Researcher: The target is the ImpC protein, with this sequence: MLRLVMLRIELLFDELQLKNMKPGTLKALREEVEKKLSSRGYEFRLRVEKASSPMVSISGTSNAKEKQKIMDMLEEIWMDT

The starting design is a 90-residue minibinder: EEEEEEEEEEEEEEEDEEDRRIRIQILLLIMILQFLARQGSKKAKKAFEKSEKRAIKFIEKLEKNGYKKIVEEFKDEIFKIFRKYREKKQ

The predicted pose of the binder on its target:
Amino acid sequence: MLRLVMLRIELLFDELQLKNMKPGTLKALREEVEKKLSSRGYEFRLRVEKASSPMVSISGTSNAKEKQKIMDMLEEIWMDT
Amino acid sequence: EEEEEEEEEEEEEEEDEEDRRIRIQILLLIMILQFLARQGSKKAKKAFEKSEKRAIKFIEKLEKNGYKKIVEEFKDEIFKIFRKYREKKQ
Repeated sequence: MLRLVMLRIELLFDELQLKNMKPGTLKALREEVEKKLSSRGYEFRLRVEKASSPMVSISGTSNAKEKQKIMDMLEEIWMDT
Repeated sequence: EEEEEEEEEEEEEEEDEEDRRIRIQILLLIMILQFLARQGSKKAKKAFEKSEKRAIKFIEKLEKNGYKKIVEEFKDEIFKIFRKYREKKQ
């Protein structure tokens, strides 16, 4: 049975964070995160978008260890390990 | 090898792929630093300081490897995050 509430990951970036990004950077980030999560077997909805306020949200789970594992995966992307 | 500046729009994937990867890494770094800085737990403060040290090394590595233009675009923002974090810690 899938979970009653879908795992939802939202990475929202504001204009300042995106100031010097090239077009397509958010799409590429979404693809990278999606590949990483899918390769680990997660079922999820992912939003990687521009918004008026920056936000990092992992919802659809009350398990703090699961949230931490997802944050660790995001850190793996930037730490190039 | 100055084609680099440009209009390789059908071929940009190779050159832009490395630049794009670096920009993705920087964007995630900024997001994670700001996320950790907003949390008030002792664990989050330690995590921020660890990521700060790694970020400084990451920036130095990029500058050494010919990515100084990209670094210059983001260095001020990243270090502003470090300064604001320390101002709040006081």

How does it sit?

Modeller: Binding effects and structures here are model predictions, and experiments might show something different. The binder's second helix makes most of the contacts, laying I24, L27, L28, M31, I32 and F35 against a largely hydrophobic target surface. Its third helix meets target W78 and M79, and its fourth meets the loop at target N20 and M21.

Researcher: The first round makes Q25M, Q34A, F35M and F74W. What do the old residues touch?

Modeller: Q25 hydrogen-bonds to the backbone of target I77 and W78, and Q34 to target Q17. F35 rests on target V56 and M71, and F74 on target N20 and M21. Predicted binding is far weaker, with no reliable pose. Losing both glutamines' hydrogen bonds may contribute, but the four swaps can't be separated.

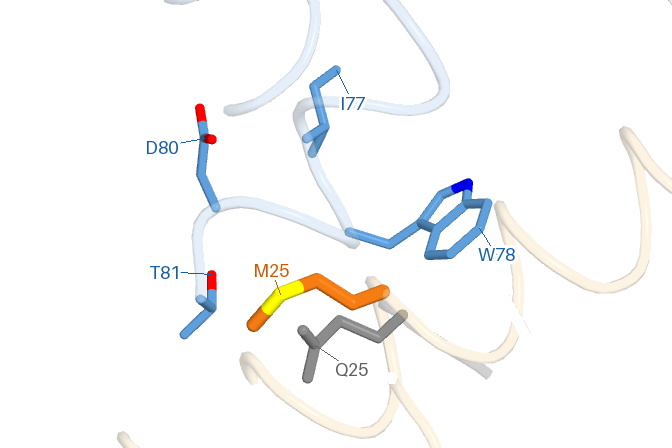
Q25M near target I77, W78, D80 and T81, with the old side chain gray, the new one orange and target residues blue. Throughout, dashed lines are the polar contacts of just the one model drawn; the discussion ignores those that don't recur across predictions.

Researcher: What about I32T, where the isoleucine lies against target L74 and E75?

Modeller: It is a predicted loss. Threonine touches target M71 and E75 and hydrogen-bonds to W78, but leaves L74. Binder R21 also loses its salt bridge to target E32. The new hydrogen bond probably can't repay the lost hydrophobic packing.

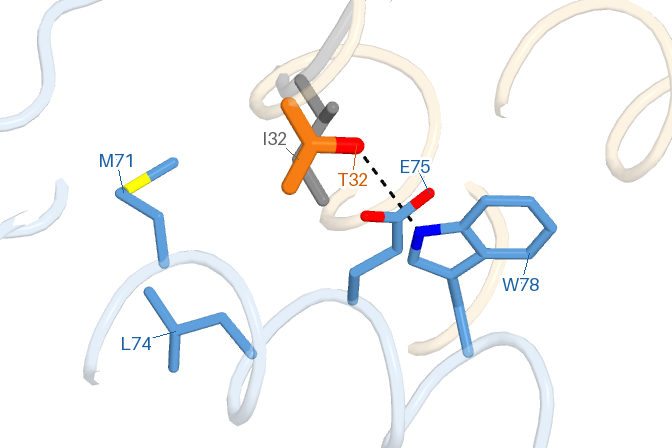
I32T with target M71, L74, E75 and W78.

Researcher: And I30Y? The isoleucine only grazes target Q17.

Modeller: The swap is predicted to be neutral and isn't kept. The ring settles against Q17, but contacts elsewhere both come and go, perhaps cancelling out.

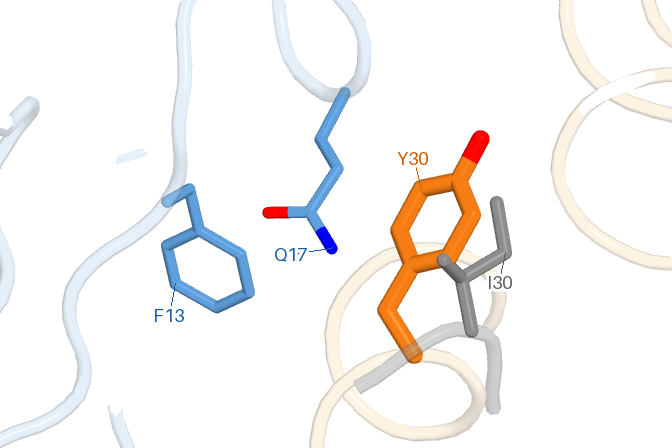
I30Y with target F13 and Q17.

Researcher: Next come L27G, L28M, R38G and S51A.

Modeller: L27 nestles among target F13, Q17, L18 and M21, and L28 meets target L29 and I77. R38 and S51 just brush target P54 and W78, respectively. The set is far inferior by the score and finds no convincing placement. Glycine removes a well-packed side chain and tends to destabilize helices, making L27G one suspect.

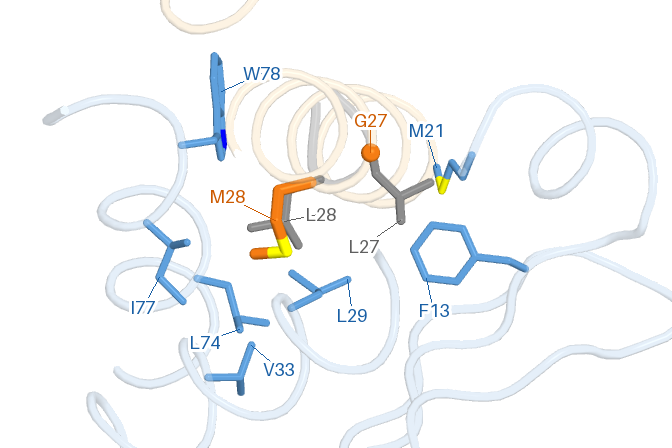
L28M and L27G with target F13, M21, L29, I77 and their neighbors.

Researcher: Suppose R21T is paired with L27F.

Modeller: R21 makes the salt bridge to target E32, and L27 has the same target neighbors. The predicted loss is large, and the pose is uncertain. Threonine can't form that bridge, and phenylalanine may crowd the leucine's site. Either could be responsible.

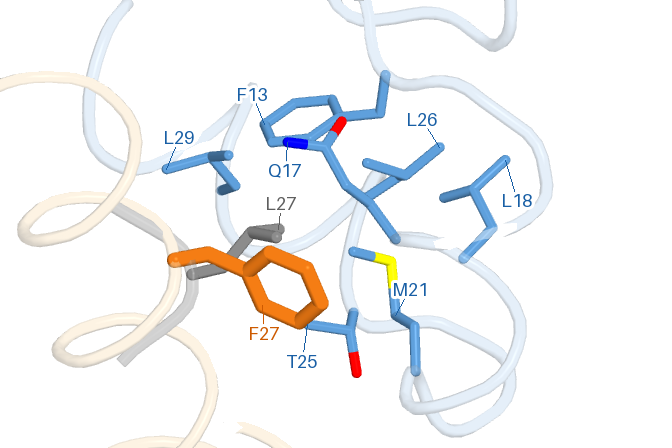
L27F with surrounding target residues, including F13, Q17, L18 and M21.

Researcher: How do R23K, I32M, R54H and F74Y fare?

Modeller: R23 hydrogen-bonds to the backbone of target N20 and touches M21 and K22. R54 lies on target W78 and M79, I32 on target L74 and E75, and F74 on target N20 and M21. Together the swaps are predicted to be strongly deleterious. Binder K23 loses the hydrogen bond, though Y74 makes one to that backbone, and H54 keeps its partners. M32 trades target L74 for M71, as threonine did, which may be part of the cost.

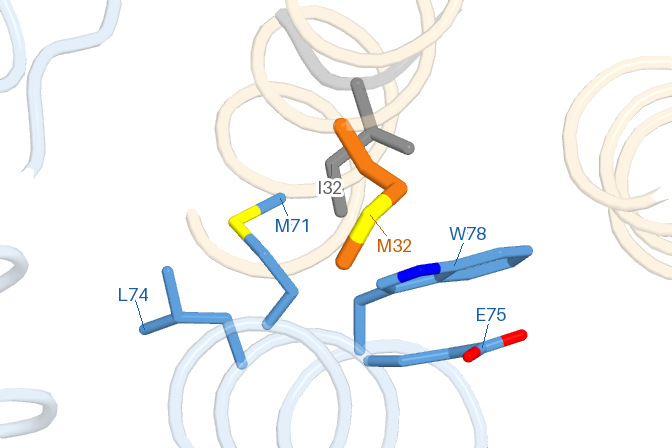
I32M with target M71, L74, E75 and W78.

Researcher: Then A55F with K61E?

Modeller: A55 scarcely reaches target W78, and K61 has no lasting target contact. Predicted binding is much weaker, with no dependable pose. A large ring may not fit beside W78, though the charge reversal could also matter.

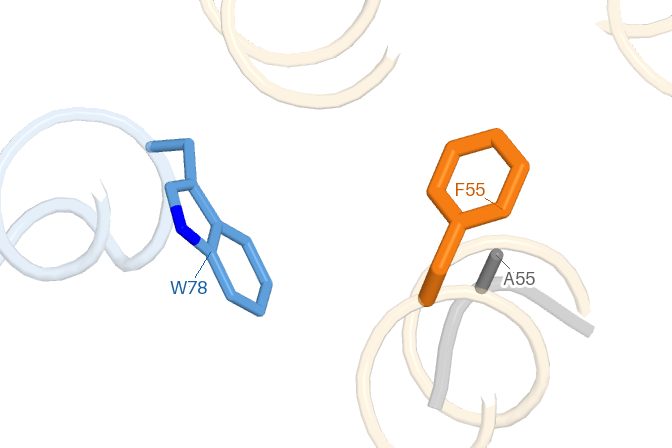
A55F with target W78.

Researcher: What happens with L27T and R54L?

Modeller: These replace the leucine by target F13 and L18 and the arginine on target W78 and M79. The result is a large predicted loss, and no clear pose emerges. Threonine may be too small and polar for the first site, and leucine may lack the reach for the second.

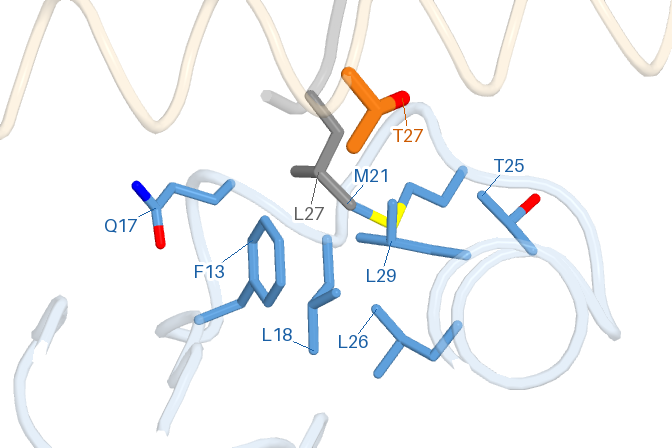
L27T with surrounding target residues, including F13, Q17, L18 and M21.

Researcher: K57I and N65K are in the third helix, and neither old residue holds a steady target contact.

Modeller: Predicted binding is stronger, and the pair becomes the running best. The new residues make no steady contact either, so contacts don't explain the gain. An effect on the binder's own helix is possible.

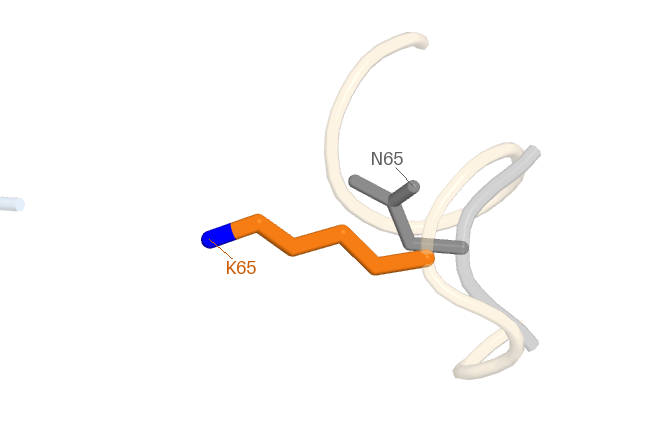
N65K, with no target residue close enough to draw.

Researcher: On that design, what do R21W, S51A, A55L and E73D do?

Modeller: Here R21 pairs with target D80, and S51 hydrogen-bonds to target E75. A55 skims target W78, and E73 has a backbone hydrogen bond with target N20. The round is far inferior by the score, without a trustworthy pose. Giving up two polar links while adding bulk could explain it.

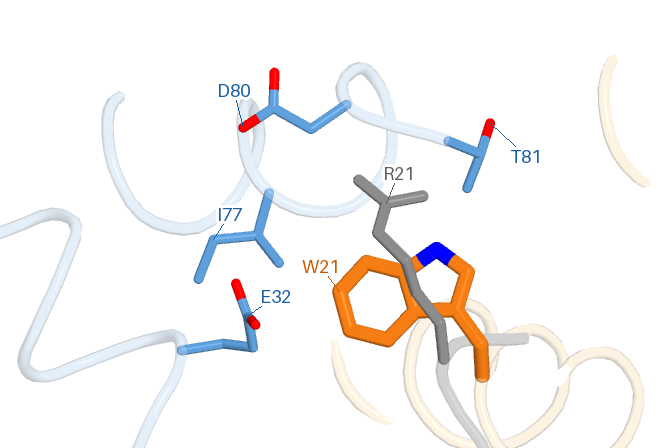
R21W with target E32, I77, D80 and T81.

Researcher: And I24V, where the isoleucine sits on target A28 and L29?

Modeller: That is a predicted gain, and it joins the running best. Valine keeps both contacts, and binder A55 now rests on target W78. Shedding one carbon may let the helices seat more closely.

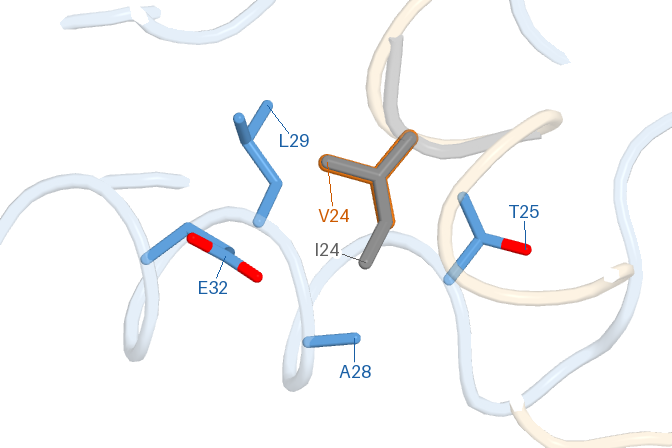
I24V with target T25, A28, L29 and E32.

Researcher: Q34N shortens the side chain that hydrogen-bonds to target Q17.

Modeller: It is predicted to be deleterious. Asparagine hardly reaches Q17, while binder L27 loses target Q17 and A55 loses target W78. The amide apparently needs glutamine's length.

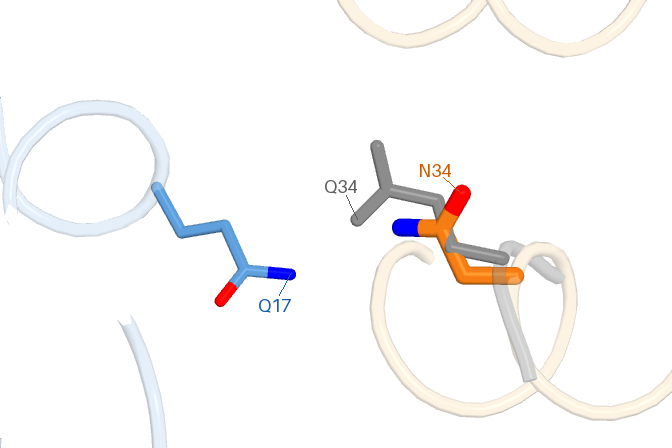
Q34N with target Q17.

Researcher: What about R54K, on target W78 and M79?

Modeller: Predicted binding is weaker. Lysine keeps both partners and the charge, so the contacts offer no explanation. Arginine's flat guanidinium group may lie better against tryptophan.

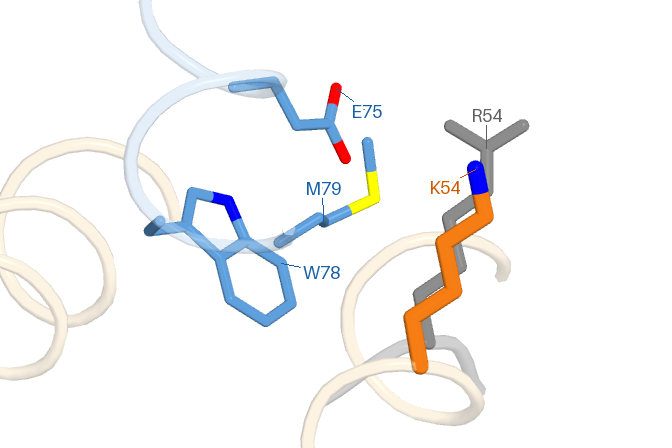
R54K with target E75, W78 and M79.

Researcher: Next, E12R with R23K.

Modeller: E12 is in a loop with no steady target contact. R23 bonds to the backbone of target N20, beside the like-charged target K22. The predicted loss is large, leaving no credible pose. Lysine may miss that bond, as it did earlier, but it is again not the only swap.

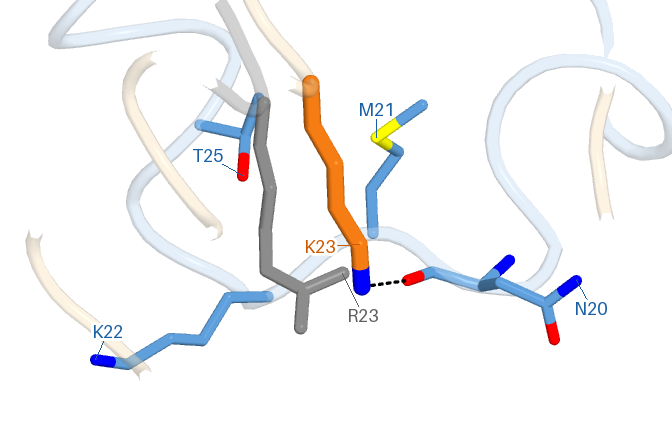
R23K with target N20, M21, K22 and T25.

Researcher: How does I30Y do on the current running best?

Modeller: I30 still only grazes target Q17. This time predicted binding is far weaker. Tyrosine again lies on Q17 and gains appear elsewhere, but binder E15 leaves target K22 and R21 loses target E32. That bridge also broke in the neutral round, so it can't explain the difference. The swap's effect seems to depend on the surrounding sequence.

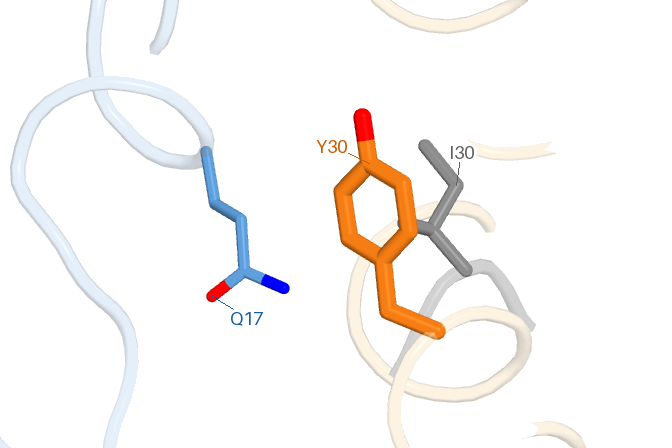
I30Y with target Q17.

Researcher: And L28V? The leucine now touches target L29, L74, I77 and W78.

Modeller: The score is about level, and the running best stands. Valine keeps all but L74, although binder R21 loses its bridge to target E32 and Q25 its bond to target I77. A smaller hydrophobic residue seems tolerable here.

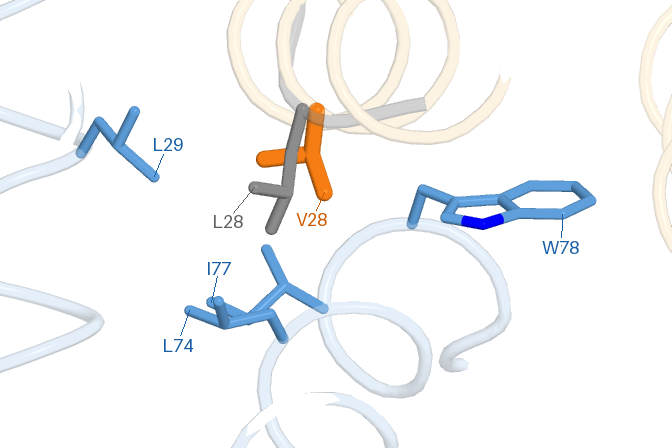
L28V with target L29, L74, I77 and W78.

Researcher: What about F35Y, E73Q, F74H and E77L?

Modeller: F35 lies on target V56 and M71, E73 has its backbone bond with target N20, and F74 touches target N20 and M21. E77 barely meets target L16 and Q17. The combination is superior by the score and is kept. Binder Y35 and H74 retain their partners, Q73 keeps the bond and adds packing on target N20, and L77 rests on target L16. Replacing a charge with leucine beside a hydrophobic residue plausibly helps, but no swap can take sole credit.

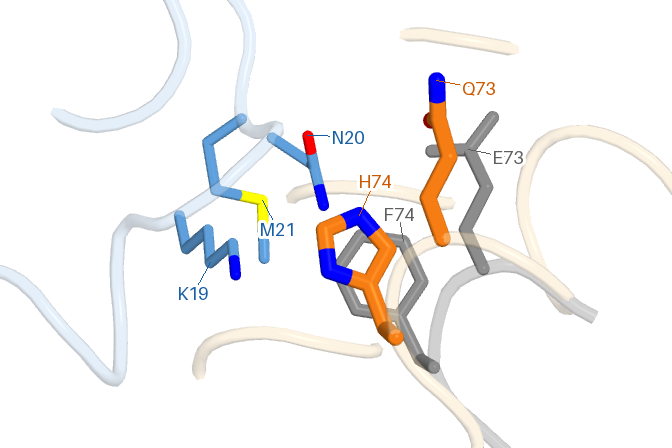
F74H and E73Q with target K19, N20 and M21.

Researcher: Which design is best overall?

Modeller: This one, carrying I24V, F35Y, K57I, N65K, E73Q, F74H and E77L: EEEEEEEEEEEEEEEDEEDRRIRVQILLLIMILQYLARQGSKKAKKAFEKSEKRAIIFIEKLEKKGYKKIVEQHKDLIFKIFRKYREKKQ

Its predicted binding is far stronger than the starting design's, and its interface is confidently modelled.

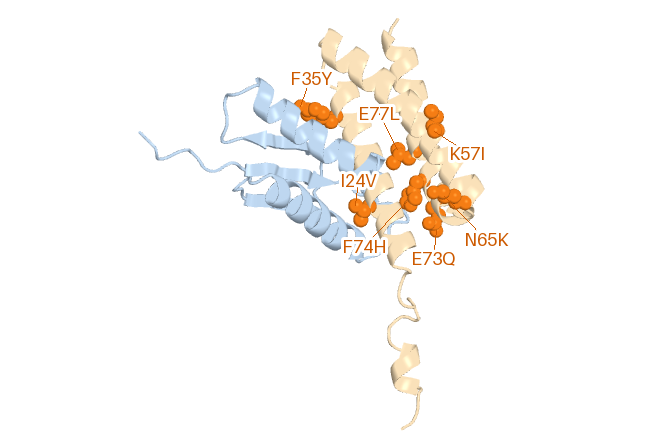
The final complex, with the target pale blue, the binder pale orange and the changed side chains as orange spheres.

Researcher: So what does this target want?

Modeller: The predictions favor a hydrophobic second helix with carefully sized side chains. That means valine at binder position 24 against target A28 and L29, leucine or valine at 28 against target L29 and I77, and isoleucine at 32 against target L74. Binder L27, M31 and an aromatic residue at 35 cover the patch around target F13 and V56.

Long polar side chains border that core: Q34 for target Q17, Q25 for the backbone at target I77 and W78, R21 for target E32 and D80, and R23 for the backbone of target N20. Binder R54 and F58 cover target W78, while Q73, H74 and L77 line the stretch from target L16 to M21.

The predictions argue against threonine at binder position 32, asparagine at 34, lysine at 54 and tyrosine at 30. Changing R21, R23 or L27, or enlarging A55, also looks risky, though that evidence comes only from combined swaps.